Engineer: The target is the C-terminal domain-containing protein of translation elongation factor IF5A, from Tylenchina: MDVPVVKRKEYQLLSINDDSYVSLMDLDTCETKDDLKLPEGQLGDEIKQAFEKDESSISLAVVAACGEEAILGWKTMTK

The starting nanobody, numbered sequentially along its chain, is: QVQLQESGGGLVQPGGSLRLSCAASGSSSSKILLGWYRQTPGNQRELVATIFLYGLPIYADSLKGRFTISRENAENTVYLQMNSLKPEDTAIYYCKYLQISRRSGIKEYWGQGTQVTVSS

A model of the two together, with the target as the first chain:
């Protein structure tokens, strides 16, 4: 059994939709992604609050491992 | 209903420059992402550049340094400045418009395309 591969990818947050799914754009390819929900709890609240402040500057860190994907962080994109 | 009007294509010699424009009409207060793609015969459309309304531009790696995307703040018009053109830049250039909303998600619209030909 090999060590699981962990992949981390940055996406621009385009929208937090009414069903709690997020609309994302891959920062390398510009392809859209819409199959993840906003995390519950403090992380999700932080993302929502930050996005409401400036809807054009938020990126999300998405980590994939062991057949699962999760939003694990966010940051403000510079310039 | 969104309509896209592309212009600025044409014939140019190698090393030359062109400026493409794309004007979107019929849009509402929805968030908008505008971009440029190109297509050569027998190939899929490929990314050239995108720009979010207030965000930084994103370019395809193979085109960095030669092309610049910009947007007019007061208008839904995006420009692509193409410098140091090469014969391999010959393609139909398409404007893409993404309309983004909380209710309907992402809607994608394409222009009719404008031909760019780089040849001696």
């Amino acid at each position: 059994m090999d060590v699981p591969v962990v992949k981390r990818k940055e996406y621009q947050l385009l929208s937090i939709n009414d069903d709690s799914y997020v609309s994302l754009m891959d920062l390398d390819t510009c392809e859209t992604k819409d199959d993840l929900k906003l995390p519950e709890g403090q992380l999700g609240d932080e993302i929502k609050q930050a996005f409401e402040k400036d809807e054009s500057s938020i990126s999300l860190a998405v980590v994939a491992a062991c057949g699962e994907e999760a939003i694990l962080g966010w940051k403000t994109m510079t310039k | 209903q969104v309509q896209l009007q592309e212009s600025g294509g044409g014939l140019v010699q190698p090393g030359g420059s062109l400026r493409l424009s794309c004007a979107a009409s019929g849009s509402s207060s929805s968030k908008i992402l505008l971009g440029w793609y190109r297509q050569t015969p027998g190939n899929q459309r490929e990314l050239v550049a995108t720009i979010f309304l207030y965000g930084l531009p994103i370019y395809a790696d193979s085109l960095k340094g030669r092309f610049t995307i910009s947007r007019e703040n007061a208008e839904n018009t995006v420009y692509l400045q193409m410098n140091s053109l090469k014969p391999e830049d010959t393609a139909i250039y398409y404007c893409k418009y993404l309309q983004i909303s909380r209710r309907s998600g992402i809607k994608e619209y394409w222009g009719q395309g404008t031909q760019v030909t780089v040849s001696s």

Where does it sit?

Analyst: Across target strands bearing L14, S23, M25, C30 and T32, and loops bearing D18, E55 and S56. All three CDRs make contact, as does framework L47. Every structure and outcome here is a computed prediction, untested by experiment.

Engineer: Does the I106W variant, in CDR3, retain less affinity than the start?

Analyst: Yes, it is predicted to retain far less. Isoleucine packs against target S23 and T32, whereas tryptophan leaves no reliable pose, perhaps because its rings are too bulky. The start remains the reference, our best design so far.

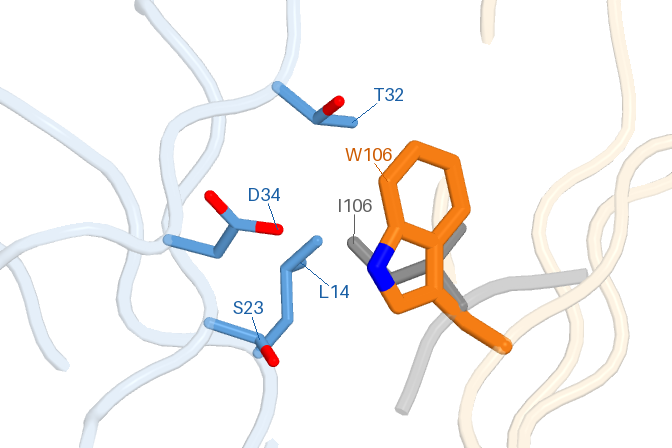
I106W overlaid on the earlier pose near target S23 and T32, with the old side chain gray, the new orange and target residues blue. These views use one predicted model apiece and draw its polar contacts as dashes; some don't hold up in repeat predictions, and the text doesn't count them.

Engineer: What would you expect from Y54S with G55D, in CDR2?

Analyst: Probably stronger binding, making this the reference. Position 54 only grazes target S56 before and after, and 55 loses its faint contact there. Elsewhere, binder L33 gains target L14 and binder F52 gains Q12 and M25, while binder L56 leaves K79 and I58 leaves L27. Repacking may explain the gain, but neither replacement can be credited alone.

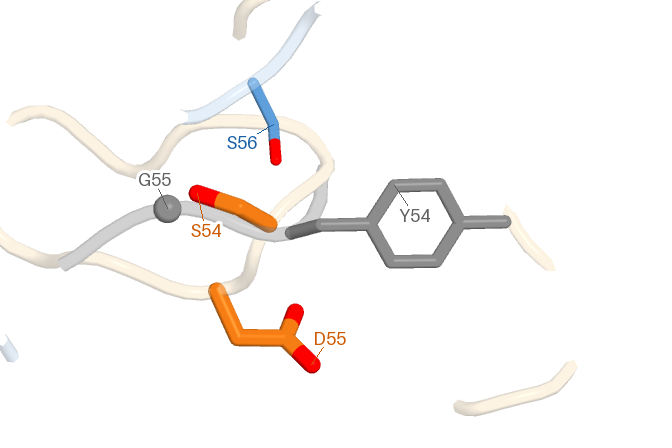
Y54S and G55D beside target S56.

Engineer: Comment on whether I106H favours or disfavours binding.

Analyst: It strongly disfavours predicted binding and is dropped. Isoleucine's packing on target S23 and T32 gives way to no dependable pose. Histidine is smaller than tryptophan, so a rigid ring or polarity may also be unwelcome here.

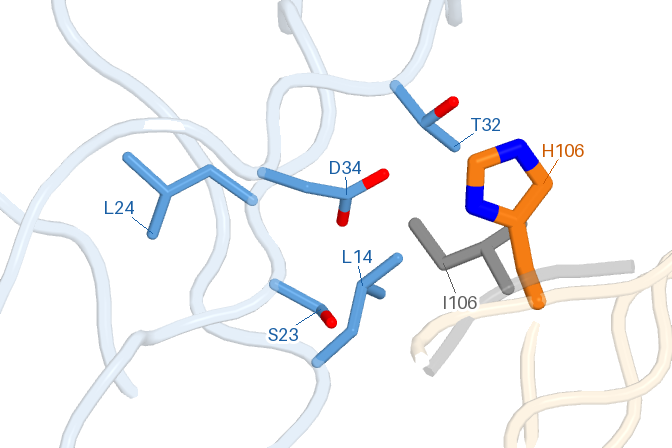
I106H near target L14, S23 and T32.

Engineer: Does S104G, in CDR3, retain less affinity than the reference?

Analyst: Yes, far less in the prediction, so serine stays. It has no steady target contact, yet the glycine variant finds no convincing pose. Glycine frees the backbone and may unsettle the loop.

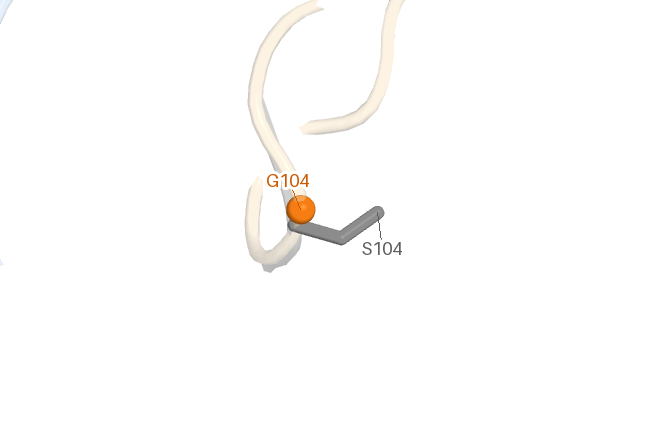
S104G, with no target residue close enough to draw.

Engineer: What should K31Y in CDR1, together with S54K, do to binding?

Analyst: Probably weaken it greatly, and the reference stands. Binder K31 hydrogen-bonds to the backbone of target L14 and forms a salt bridge with E55, while binder S54 only brushes S56. The variant has no trustworthy pose. Tyrosine cannot supply the charge, although S54K may share the blame.

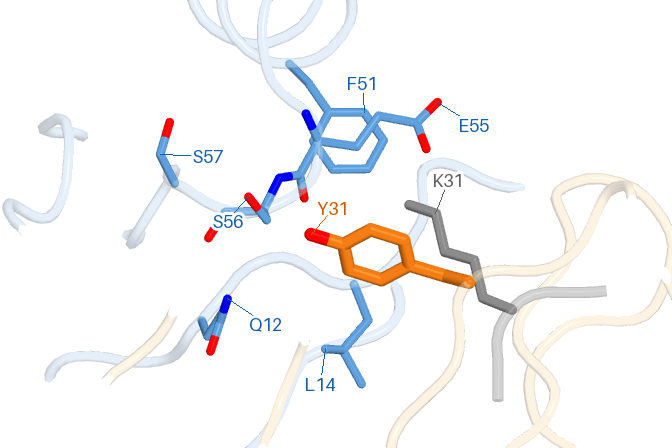
K31Y near target L14, E55 and S56.

Engineer: Does F52M in CDR2, paired with I106L, favour binding?

Analyst: It does in the model, and becomes the reference. Methionine keeps phenylalanine's packing on target Q12 but not M25, and leucine keeps isoleucine's on S23 and T32. Either could fit more comfortably, but the contacts show no gain that explains the result.

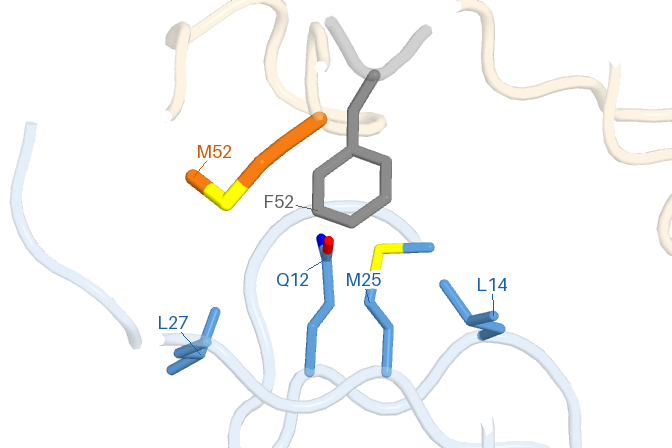
F52M among target Q12, L14, M25 and L27.

Engineer: Is affinity lower with L53R and I58K, both in CDR2?

Analyst: Yes, predicted affinity falls, so neither is kept. Binder L53 packs against target Q12, L14 and S56, where arginine makes no lasting contact. Binder I58 rests on C30, while lysine merely skims Q12, M25 and L27. Both trade hydrophobic packing for charge, a plausible cost.

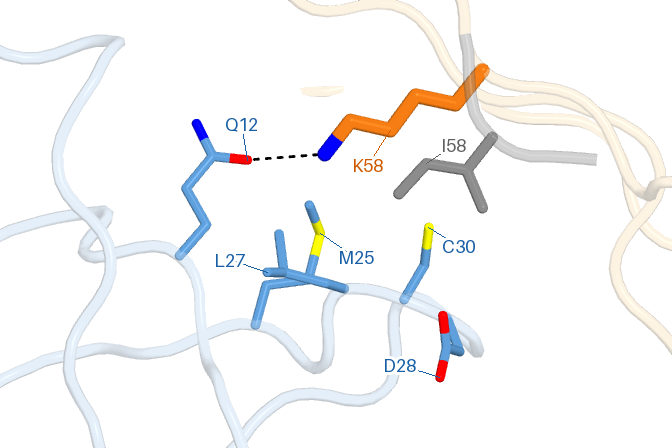
I58K near target Q12, M25, L27 and C30.

Engineer: What do you expect of L33Q in CDR1 with S101G in CDR3?

Analyst: Probably much weaker binding, so the reference holds. Polar glutamine keeps target M25 but loses leucine's contact with L14. Position 101 stays marginal against target S15 and N17. Binder R102 loses its backbone hydrogen bond and salt bridge to target D18. Binder R103 takes over the salt bridge and L106 reaches target L14, suggesting that CDR3 shifts.

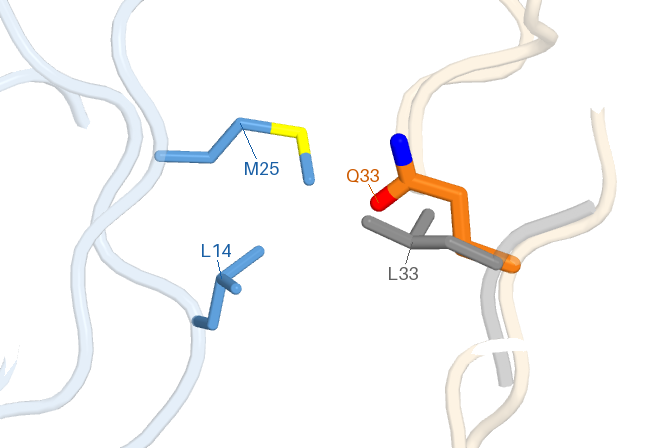
L33Q beside target L14 and M25.

Engineer: Comment on S104G in the present reference.

Analyst: It strongly disfavours modelled binding and is dropped again. Serine has no steady contact, and glycine barely reaches target S15, N17 and S23. Binder R102 loses both links to target D18, which suggests S104 helps hold the loop in shape.

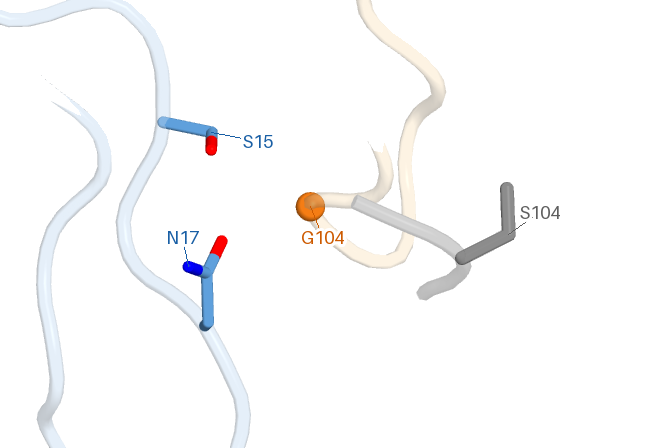
S104G near target S15 and N17, with the old binder overlaid on the new pose.

Engineer: Does I32A, in CDR1, retain less affinity?

Analyst: No, it is predicted to hold more, and becomes the reference. Neither isoleucine nor alanine steadily touches the target, so contacts do not explain this. A smaller side chain might let CDR1 settle differently.

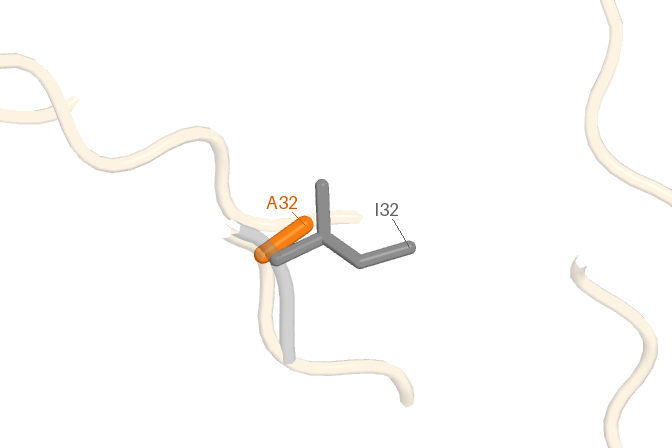
I32A, with no target residue near enough to show.

Engineer: What would S54F with S104G do to binding strength?

Analyst: Probably weaken it, so both are discarded. Binder S54 grazes target Q12, S56 and M77, whereas phenylalanine packs on S57, M77, T78 and K79. The previously uninvolved position 104 gains a backbone hydrogen bond to target S23, and binder K31 bonds to the backbone of target E55. But binder R102 again loses both links to D18, which may outweigh the additions.

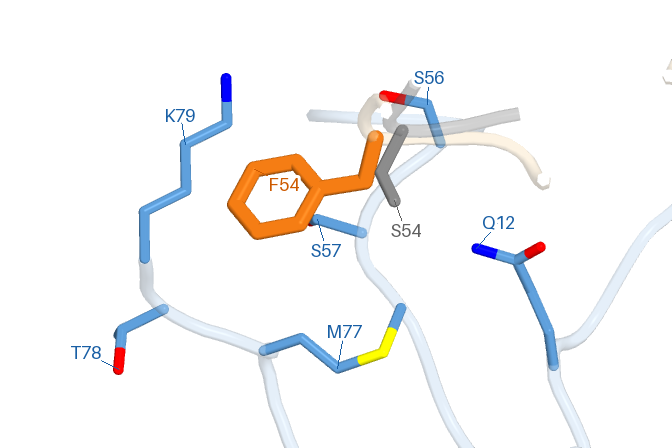
S54F near target S57, M77, T78 and K79.

Engineer: Does L53R with S54F favour or disfavour binding?

Analyst: It disfavours binding in the prediction and is set aside. Binder L53 packs on target Q12, L14 and S56, with a backbone hydrogen bond to Q12, and S54 has only faint contacts. Neither new residue holds a steady contact. Binder M52 also leaves Q12 and M25, both of which it touches in this reference, though binder L56 gains K79. CDR2 appears to lose its seating.

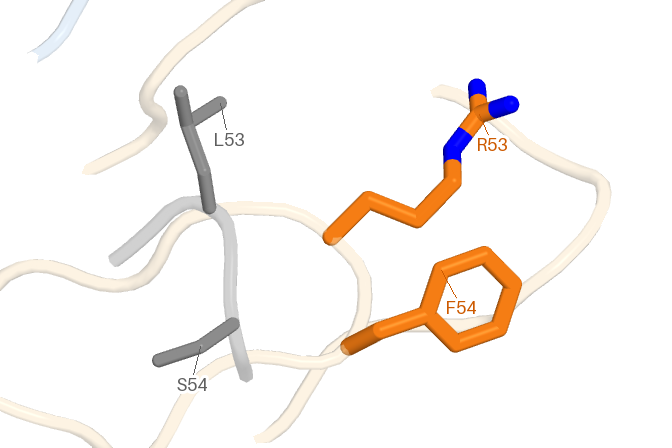
L53R and S54F, with the old binder overlaid on the new pose and no target residue close enough to draw.

Engineer: Does the variant with L53F and S101P retain less affinity?

Analyst: Yes, far less is predicted, and the reference stays. Of leucine's target partners, phenylalanine keeps only S56. Proline keeps serine's light touch on S15 but not N17. Binder L33 loses target L14, and binder R102 abandons D18 for a salt bridge with E55. The ring's bulk or proline's constrained backbone could be responsible.

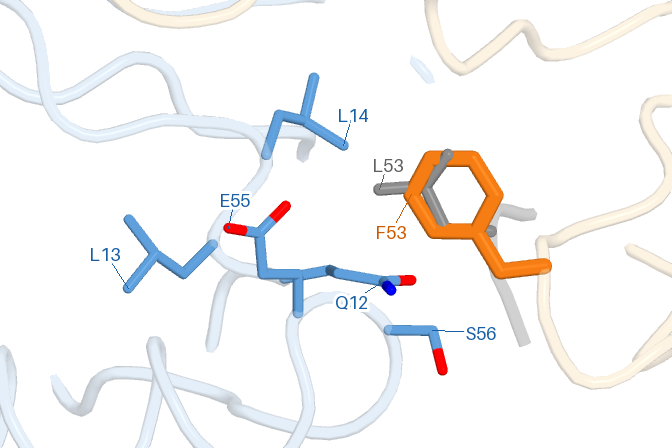
L53F near target Q12, L14 and S56.

Engineer: What would you expect from L53R alone?

Analyst: Probably weaker binding, so leucine stays. Arginine gives up the packing and the bond to target Q12, instead bonding to the backbone of L14 and pairing with E55. Binder K31 already has those partners and loses its L14 bond, so arginine seems to duplicate a role while vacating its own.

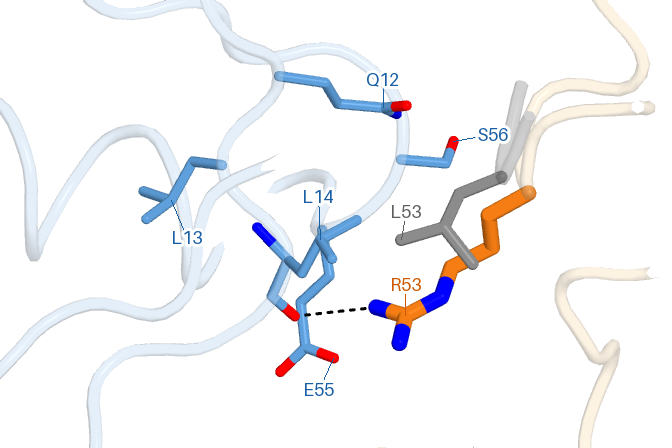
L53R near target Q12, L14 and E55.

Engineer: Comment on L53F with S101A.

Analyst: The pair strongly disfavours computed binding and is not kept. Phenylalanine retains target L14 and S56 but loses Q12, and alanine loses serine's faint contacts with S15 and N17. Binder R102 loses its backbone bond to target D18, although binder R103 pairs with D18 and L106 reaches L14. CDR3 seems to shift again, but the two replacements cannot be separated.

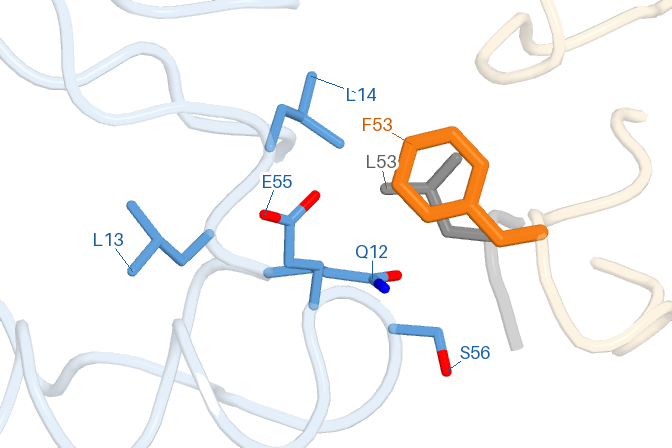
L53F beside target Q12, L14 and S56.

Engineer: Is affinity lower with S101P and R102M, both in CDR3?

Analyst: Yes, much lower by prediction, leaving the reference unchanged. Serine's light contacts vanish, and uncharged methionine keeps neither of arginine's links to target D18. Binder R103 pairs with D18 and L106 reaches target L14, but a substitute salt bridge appears insufficient without the backbone bond.

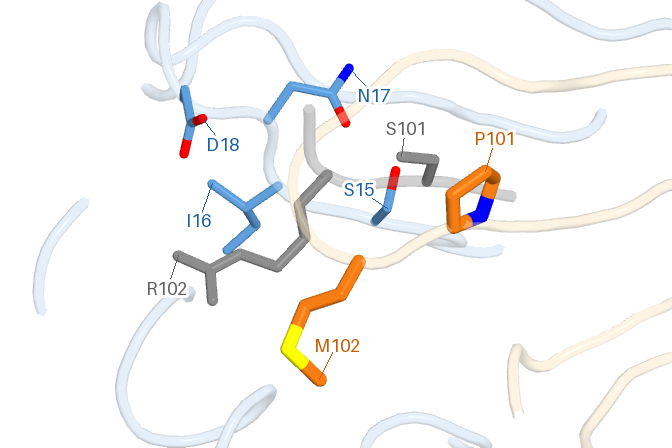
S101P and R102M near target S15, N17 and D18.

Engineer: Which design comes out best overall?

Analyst: The one carrying I32A, F52M, Y54S, G55D and I106L: QVQLQESGGGLVQPGGSLRLSCAASGSSSSKALLGWYRQTPGNQRELVATIMLSDLPIYADSLKGRFTISRENAENTVYLQMNSLKPEDTAIYYCKYLQISRRSGLKEYWGQGTQVTVSS

It is predicted to bind far better than the start, with moderate confidence in the interface.

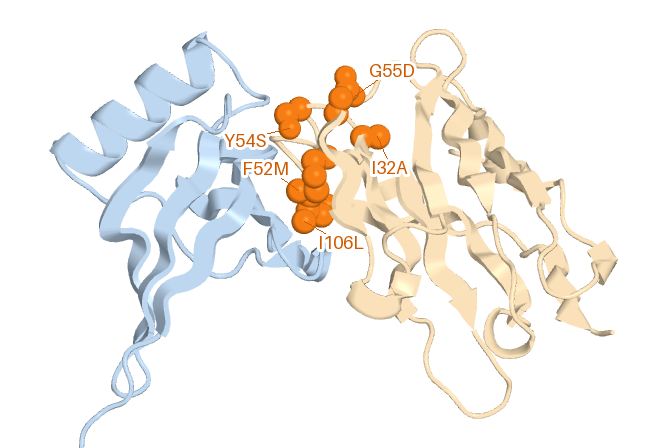
The final complex, with the target pale blue, the binder pale orange and side chains that differ from the start as orange spheres.

Engineer: What does this target want from a binder?

Analyst: The predictions favour a mostly aliphatic surface with two charged anchors. Binder L33, M52, L53 and I100 cover the patch around target Q12, L14 and M25. Binder L47, T50 and I58 meet target C30, L98 meets T32, and L106 meets S23 and T32. The anchors are binder K31, engaging target E55 and the L14 backbone, and binder R102, holding D18 through both backbone and side chain.

They also favour alanine over isoleucine at binder position 32, and keeping S104. Binder S101 looks worth keeping too, though it only ever changes alongside another residue. They disfavour tryptophan or histidine at 106, arginine at 53 and, less certainly, phenylalanine there. Above all, avoid disturbing CDR3's hold on target D18, since every variant that trades it for new contacts is predicted to bind worse.